The target is a protein from the fungus Fusarium, identified only as a product of chromosome 2, and the sequence used here may be a single domain of it. Its binding site lies where a helical stretch runs beside strands.

Target sequence: MSRQLISSEKFPPKPHNCPATKVPGLVFCAGQTATGEIKQATRTVLQNLKEVLELAGSSLEQVVKYNVYLADMKDFAAMNEVYIEFLPKPMPSRSCLQALPPGDGTVIEIECIAQA

Starting sequence of the 68-residue minibinder: GRPPTPREREEIREIVESVLKVYPEYEEWEDFEEDFADELHQGFRTLHPVAREDFVEAAREAFEELKS

Predicted structure:
């Protein structure tokens, strides 16, 4: 059974990456990134994931796993405040790691896996 | 894992301080530890391979100092 690649004009595919990949029962969303102030950056990333999920026929309510990557763990609490405010309950599983290169200005990246 | 360097210990203190600025309601270390310590350590150790026990010790020290 073939996987379905999900993209749009706002979320175009790249030579090495697709915004989301759908298989029976699951959607795998590529990481969304943002620069700037951490609270606004978190909102931007979560809004982008919401839109990609909806394009794939899924929703934030159907997410089963988030991976959050922060450039600096000093941003954890501010990110977490927005994350808790933005996302529907009950919360799915999450990992949060410090992993982003400091030189490109990205402060946060979030990827997710959802039911579809 | 290993104990934190002096610079890493200061960074752990800064992380704890930043969390308490957003969540000032945490008055007891045990509540802070239950809600935050493991996830903070998991994130921190990807670049700073500090053992969990040593991270928690440094974070507790910072918490108690900041709340005193």
């Amino acid at each position: 059974m073939s996987r379905q690649l999900i993209s749009s004009e706002k979320f175009p595919p790249k030579p090495h990456n697709c915004p989301a990949t759908k298989v029976p029962g699951l959607v795998f969303c590529a990481g969304q990134t943002a620069t700037g102030e951490i609270k606004q950056a978190t909102r931007t990333v979560l809004q982008n994931l919401k839109e990609v999920l909806e394009l794939a026929g899924s929703s934030l309510e159907q997410v089963v796993k988030y991976n959050v990557y922060l450039a600096d763990m000093k941003d954890f609490a501010a990110m977490n405040e927005v994350y808790i405010e933005f996302l529907p309950k009950p919360m799915p599983s999450r990992s949060c790691l410090q992993a982003l290169p400091p030189g490109d200005g990205t402060v946060i990246e979030i990827e997710c896996i959802a039911q579809a | 894992g290993r104990p934190p360097t002096p610079r890493e210990r200061e960074e752990i203190r800064e992380i704890v301080e930043s969390v308490l600025k957003v969540y000032p309601e945490y008055e007891e270390w045990e509540d802070f530890e239950e809600d935050f310590a493991d996830e903070l350590h998991q994130g921190f150790r990807t670049l700073h391979p500090v053992a969990r026990e040593d991270f928690v010790e440094a974070a507790r020290e910072a918490f108690e100092e900041l709340k005193s």

The helical side of the site presents Met73, Lys74, Phe76, Ala77, Asn80, Glu81 and Ile84, and the strands add Leu70 and Arg94 through Gln98. Residues numbered 70 or above always belong to the target here, and lower numbers to the binder. The binder's first helix lies along Met73, Lys74 and Ala77, while its second crosses Phe76 to reach the strands.

All the structures, and every gain or loss in binding, come from computation and have not been checked by experiment. Each step makes substitutions in the best design so far, the parent sequence, and is judged against it.

We begin with Val22 to Arg, Glu39 to Lys and Leu47 to Ile. Val22 rests on the target's Ala77 and Glu81, Leu47 lies against Gln98, and Glu39 touches Phe76 and Cys96 while forming a salt bridge with Arg94. The predicted effect is strongly negative, so the starting design remains the parent sequence. The model finds no reliable placement for the variant. Lysine facing Arg94 would turn attraction into repulsion, though the other substitutions may contribute.

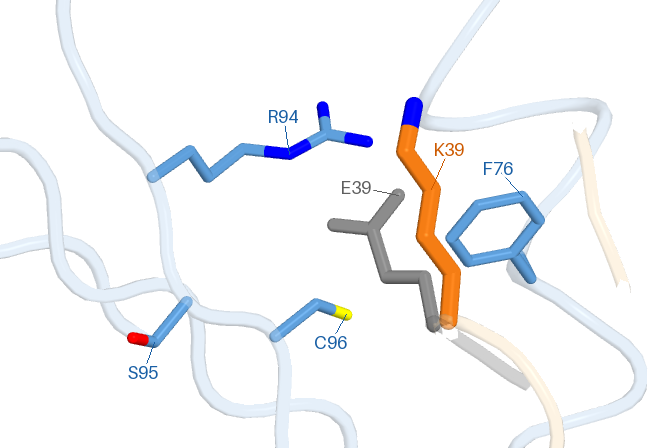
Glu39 to Lys, laid onto the earlier pose near Phe76, Arg94 and Cys96, with the old side chain gray, the new one orange and target residues blue. Dashes in these pictures mark polar contacts in a single prediction; the text goes by what most predictions agree on, which may be fewer bonds.

The second step combines Tyr23 to Phe, Phe36 to Tyr, Gln42 to Glu and Leu47 to Gln. Tyr23 touches Ala77 and hydrogen-bonds to Asn80, while the other three lie against Phe76, Leu97 and Gln98 respectively. By the model, this variant is more likely to bind, and it becomes the parent sequence. Phe23 now meets Asn80 and Ile84, and Tyr36 takes over the hydrogen bond to Asn80 without leaving Phe76. Glu42 only grazes the strand, and Gln47 stays on Gln98. Elsewhere, Val19 reaches Phe76, while Glu14 and Ser18 lose their polar links to Lys74. The exchange of aromatic roles may help, but no substitution is isolated.

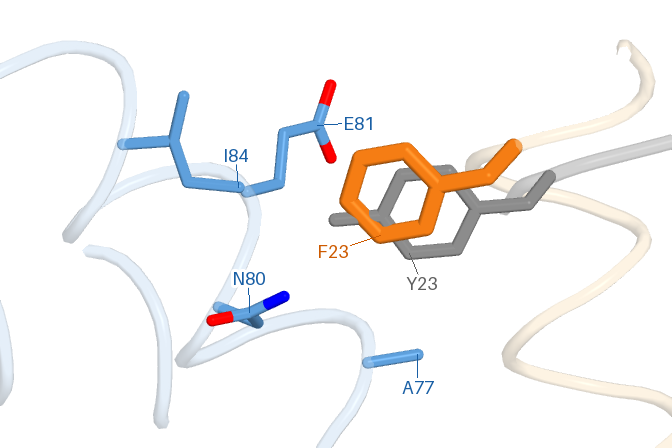
Tyr23 to Phe, with the target's Ala77, Asn80, Glu81 and Ile84.

Next comes Gly43 to Leu, at a residue whose backbone hydrogen-bonds to the backbone of Gln98. The predicted effect is negative, and we keep the parent sequence. Leucine reaches Met73, Phe76, Cys96, Leu97 and Gln98, and Phe44 gains Met73. However, the backbone bond disappears, and Glu14 and Ile15 come away from Lys74. In this setting, the new packing apparently fails to repay those losses.

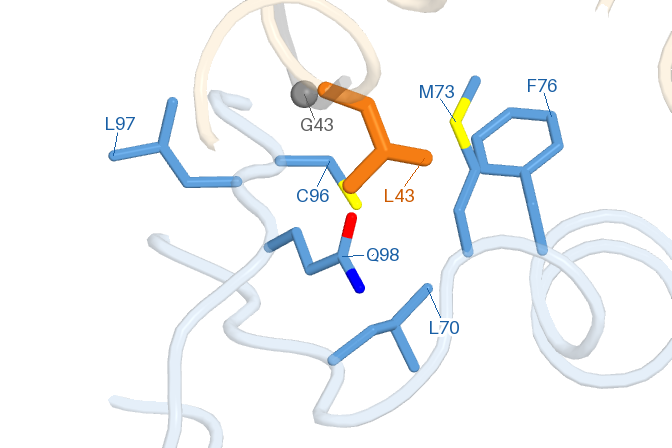
Gly43 to Leu, among the target's Leu70, Met73, Phe76 and Cys96 to Gln98.

On the first helix we try Val19 to Leu, where valine sits against Phe76 and Ala77. The model rates the variant more likely to bind, so Leu19 is carried forward. Its partners are unchanged, and the longer side chain probably fills this hydrophobic patch more snugly. Leucine also suits a helix better than valine does.

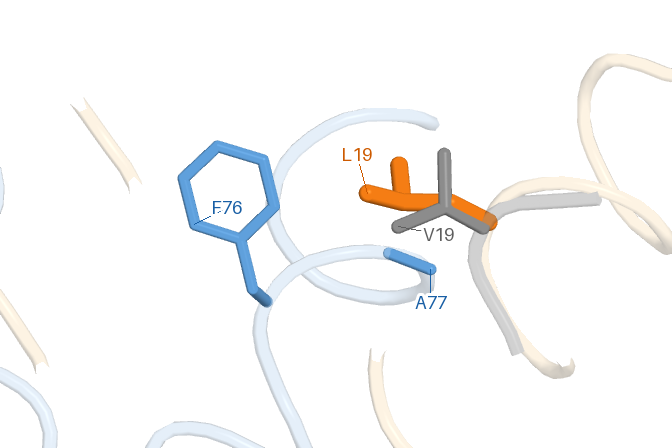
Val19 to Leu, beside the target's Phe76 and Ala77.

Step five brings Ser18 to Lys, Leu19 to Met, Tyr36 to Pro and Glu42 to Tyr. Ser18 skims Lys74 and Ala77, and Glu42 skims Cys96 and Leu97. Leu19 touches Phe76 and Ala77, and Tyr36 engages Phe76 and Asn80. Binding becomes much less likely in the model, and the set is dropped. Lys18 and Met19 keep similar contacts and Tyr42 settles on Leu97, but Pro36 has no lasting hold on the target. Proline is the likeliest culprit, since it removes both ring and hydroxyl and can distort a helix.

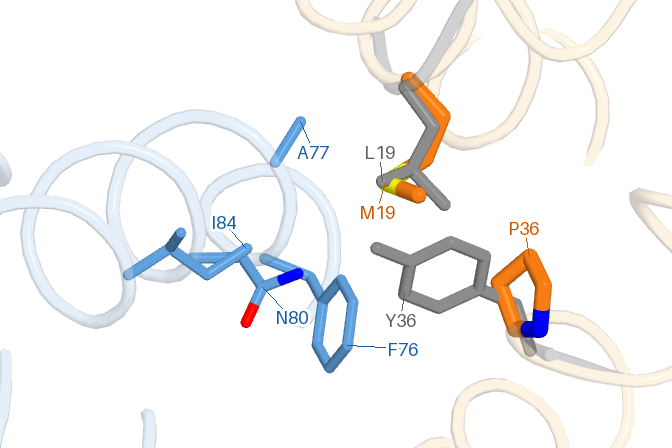
Leu19 to Met and Tyr36 to Pro, near the target's Phe76, Ala77, Asn80 and Ile84.

Now take Phe23 to Lys, Leu40 to Phe and Gln47 to Arg. The original residues lie on Asn80 and Ile84, on Phe76, and on Gln98, in that order. Here the predicted effect is sharply negative, and the parent sequence stands. With no dependable bound structure, we can only suspect that lysine is a poor partner for Ile84, or that a ring at 40 crowds Phe76.

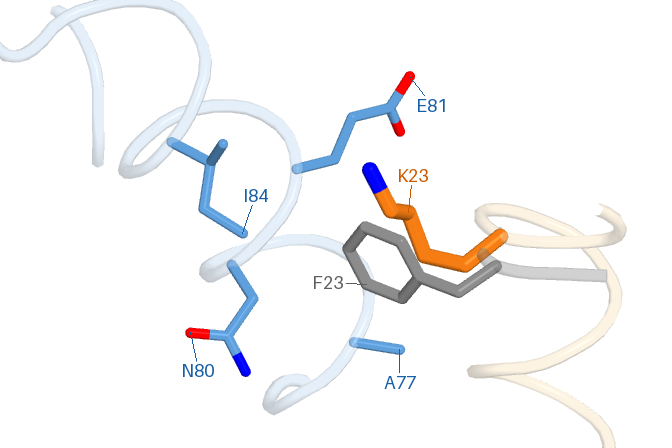
Phe23 to Lys, with the target's Ala77, Asn80, Glu81 and Ile84.

Step seven tries Arg9 to Lys, Leu19 to Val and Tyr36 to Phe. Arg9 has no persistent target contact, whereas Leu19 touches Phe76 and Ala77, and Tyr36 touches Phe76 and bonds to Asn80. The variant is far less likely to bind, by the model, and is discarded. Its position on the target is uncertain. Val19 and Phe36 both occur in the starting design, but there Tyr23 supplies the bond to Asn80. Now neither aromatic residue has a hydroxyl, which may compound the loss of Leu19.

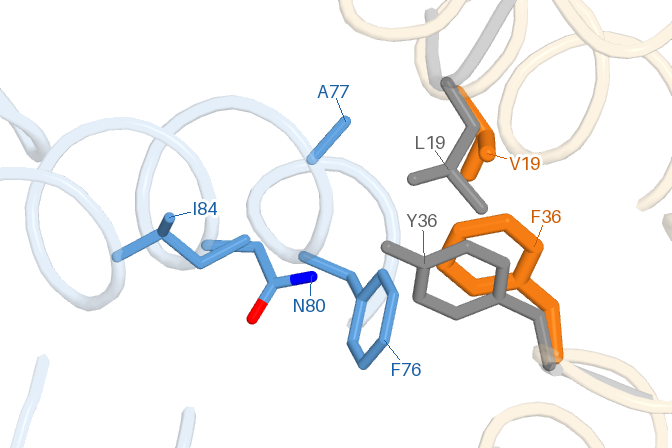
Tyr36 to Phe and Leu19 to Val, near the target's Phe76, Ala77, Asn80 and Ile84.

Along the second helix we make Leu40 to Val, Gly43 to Phe and Gln47 to Leu. Leu40 leans on Phe76, while Gly43 meets Gln98 through its backbone bond and Gln47 through packing. A large negative effect is predicted, leaving the parent sequence in place. No convincing complex emerges. Phenylalanine may be too bulky so near the strand, and valine may fall short of Phe76.

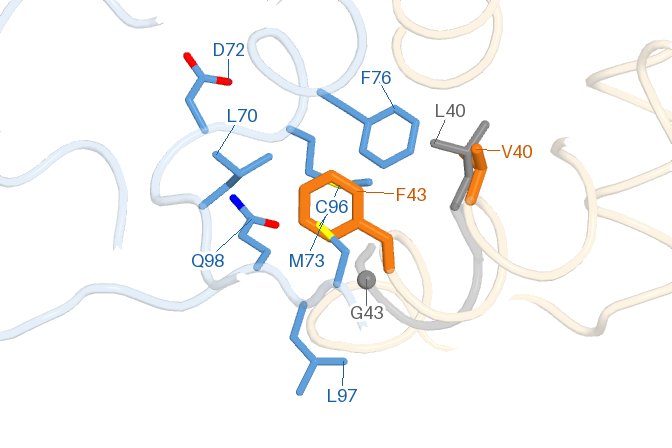
Gly43 to Phe and Leu40 to Val, facing the target's Met73, Phe76 and Cys96 to Gln98.

Then we make Glu42 to Val, at a residue that merely brushes Cys96 and Leu97. The model finds binding much less likely, so glutamate stays. Valine brushes the same residues, and the contacts do not explain the drop. Its lower preference for helices, or the lost negative charge, might matter.

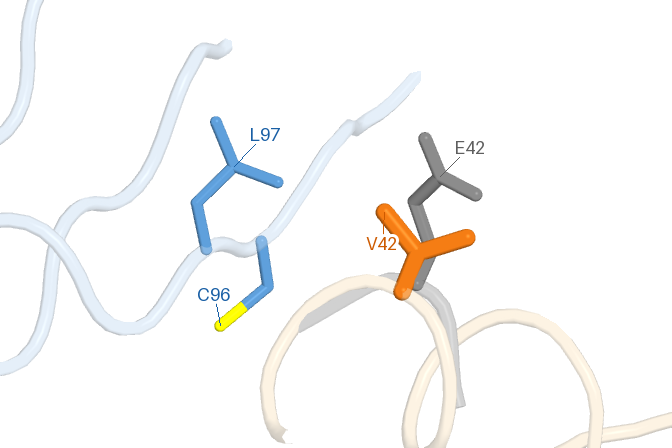
Glu42 to Val, beside the target's Cys96 and Leu97.

Step ten joins Glu11 to Leu, Gly43 to Leu and Thr46 to Ser. Glu11 hardly reaches Lys74, Gly43 and Thr46 both bond to the Gln98 backbone, and Thr46 also touches Leu97. The predicted effect is positive, and all three enter the parent sequence. Leu11 covers Met73 and Lys74, Leu43 again spans Met73, Phe76 and Cys96 to Gln98, and Ser46 preserves threonine's contacts. Phe44 and Gln47 gain Met73, and Gln47 adds a hydrogen bond to the Gln98 backbone. Glu14 and Ile15 again leave Lys74, and Phe23 leaves Asn80.

Why might Leu43 fare differently from step three? Leu11 and Gln47 plausibly make up for the contacts it costs, although Ser46 and the inherited Leu19 also distinguish this design.

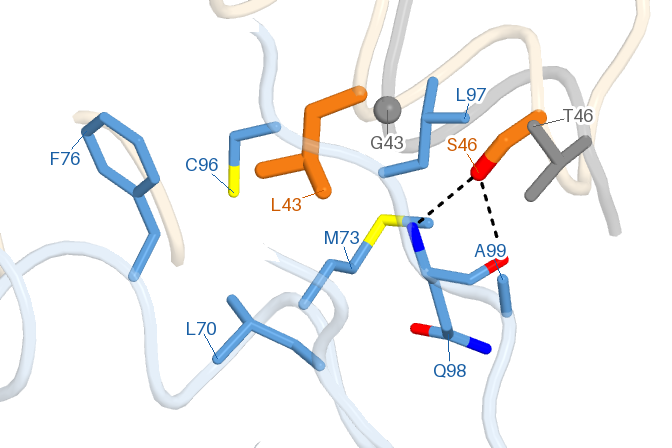
Gly43 to Leu and Thr46 to Ser, against the target's Met73, Phe76 and Cys96 to Ala99.

The next set is Leu43 to Ile, Phe44 to Ile and Gln47 to Ile. All three original residues touch Met73, with Leu43 also spanning Phe76 and the strand, and Gln47 bonding to Gln98. This time the prediction is heavily negative, and none is kept. The model cannot place the binder with confidence. Isoleucine branches close to the backbone and has no polar side-chain group, so both shape and hydrogen bonding may suffer.

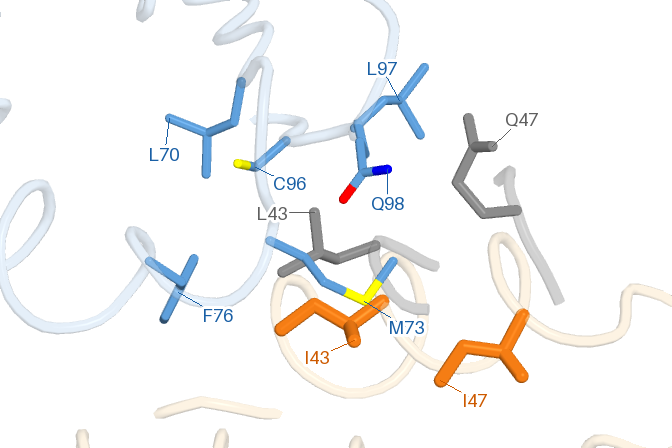
Leu43 to Ile and Gln47 to Ile, laid onto the earlier pose near the target's Met73, Phe76 and Gln98.

Step twelve makes Lys21 to Glu, Arg45 to Ser and Arg52 to Tyr, one in each binder helix and none in steady contact with the target. Binding is more likely, by the model, and this becomes the parent sequence. The replacements make no steady contact either, so the interface offers no explanation. Reduced positive charge or a better-settled fold are possibilities.

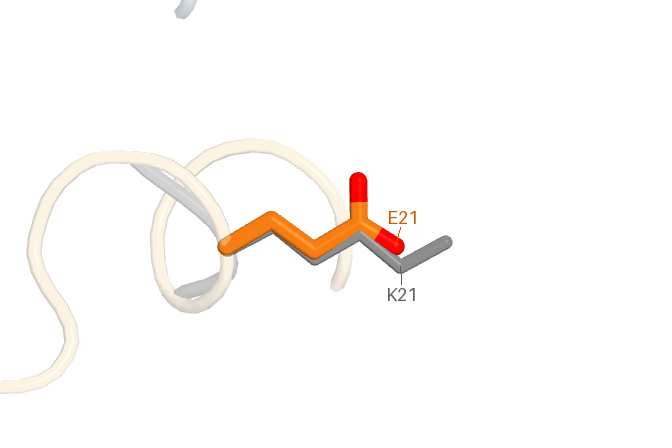
Lys21 to Glu, with no target residue near enough to be drawn.

We turn to Glu14 to Ser, Glu39 to Arg, Glu42 to His and Gln47 to Arg. Glu14 grazes Lys74, Glu39 touches Phe76 and pairs with Arg94, Glu42 now rests on Leu97, and Gln47 engages Met73 and Gln98. The effect on predicted binding is strongly negative, and we set the variant aside. It has no trustworthy pose. As in step one, a positive charge at 39 would face Arg94, though this is just part of a broad loss of negative charge.

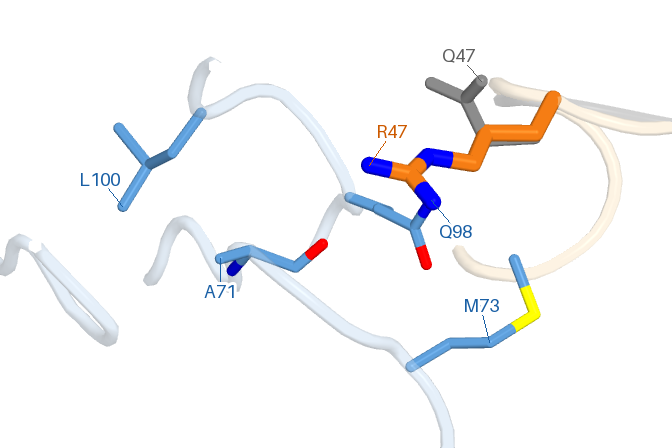
Gln47 to Arg, laid onto the earlier pose near the target's Ala71, Met73, Gln98 and Leu100.

Step fourteen is Ile15 to Tyr, where isoleucine lies against Met73. The model makes this variant far less likely to bind, so Ile15 remains. Tyrosine reaches both Met73 and Lys74, and some packing appears elsewhere, but Leu11 loses both of those partners and Tyr36 loses its bond to Asn80. The large ring seems to displace a useful neighbour and shift the interface.

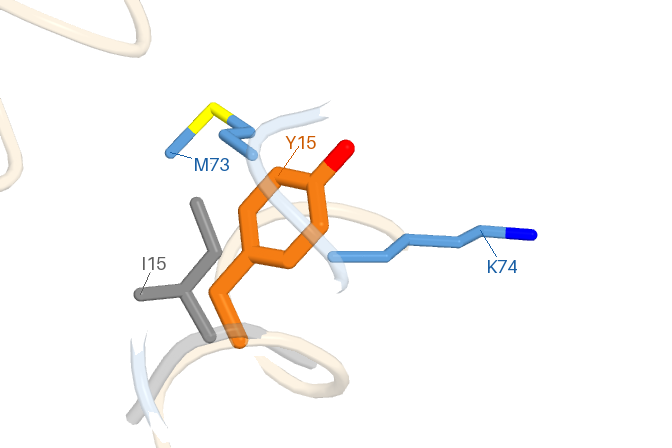
Ile15 to Tyr, beside the target's Met73 and Lys74.

Consider next Ile15 to Leu, Leu19 to Asn and Ser46 to Ala. Ile15 touches Met73, Leu19 touches Phe76 and Ala77, and Ser46 lies on Leu97 while bonding to the Gln98 backbone. The predicted effect is large and negative, and the parent sequence is unchanged. No bound arrangement is well supported. Asparagine would put a polar amide on a hydrophobic patch, and alanine has no hydroxyl to offer, so either could contribute.

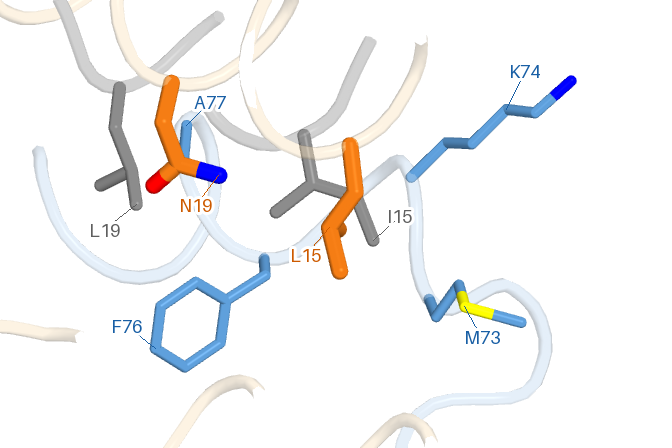
Leu19 to Asn and Ile15 to Leu, near the target's Met73, Lys74, Phe76 and Ala77.

Step sixteen is Leu11 to Asp, replacing a side chain that covers Met73 and Lys74. By the model, binding is much less likely, and leucine is retained. Aspartate forms a salt bridge with Lys74 but gives up the packing, and the binder's His48 also loses Met73. An exposed ion pair is probably worth less here than hydrophobic cover.

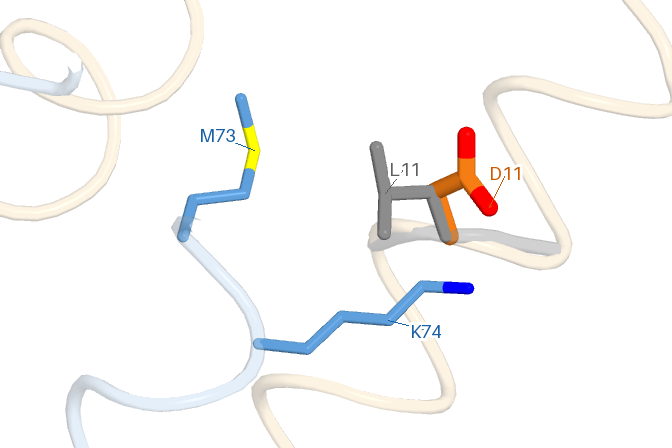
Leu11 to Asp, beside the target's Met73 and Lys74.

Step seventeen combines Leu19 to Phe, Phe23 to Tyr and Glu39 to Val. Leu19 sits on Phe76 and Ala77, Phe23 on Ile84, and Glu39 on Phe76 with its salt bridge to Arg94. The predicted effect is strongly negative, so these are not adopted. Phe19 keeps leucine's partners, and Tyr23 trades Ile84 for Ala77 and Glu81, hydrogen-bonding to Asn80 and the Glu81 backbone. Val39 keeps Phe76 but loses Arg94. The missing salt bridge may outweigh the new bonds, although the three effects cannot be separated.

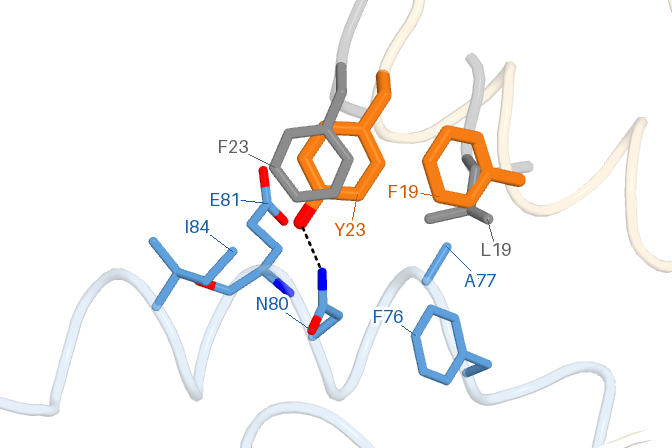
Phe23 to Tyr and Leu19 to Phe, with the target's Phe76, Ala77, Asn80, Glu81 and Ile84.

The best design is therefore the one from step twelve, which also carries the substitutions of steps two, four and ten. The model places it confidently and finds it far more likely to bind than the starting design.

Final sequence: GRPPTPRERELIREIVESLLEVFPEYEEWEDFEEDYADELHELFSSQHPVAYEDFVEAAREAFEELKS

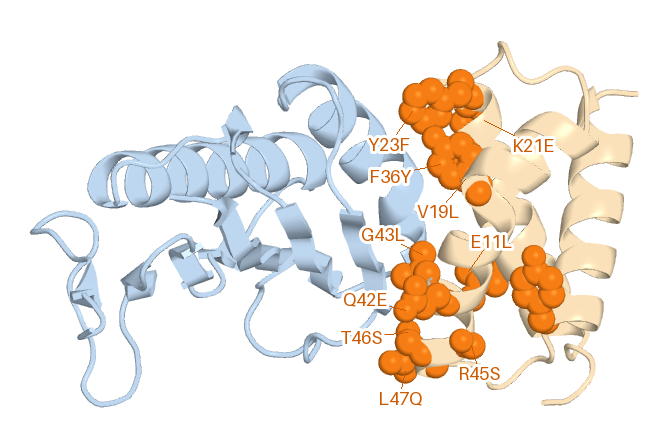
The whole final complex, with the target pale blue, the binder pale orange and side chains that differ from the start as orange spheres.

So what does this target want? The predictions favor hydrophobic cover over Met73, Phe76 and Ala77. On the first helix, that means Leu11, Ile15 and Leu19, each preferred in a single substitution, followed by Val22 and, in the loop, Phe23 on Ile84. The second helix adds Leu40 and Phe44, with Leu43 favored only in the company of other changes.

Around that core, the favored design has well-placed polar groups: Tyr36 for Asn80, Glu39 for Arg94, and Ser46 and Gln47 for the Gln98 backbone. The evidence for these comes from combined substitutions and is less direct. The predictions argue against aspartate at 11, tyrosine at 15 and valine at 42, and more tentatively against a polar residue at 19, proline at 36 and positive charge facing Arg94. Above all, they favor new contacts that leave the neighbouring packing and hydrogen bonds intact or replace what they disturb.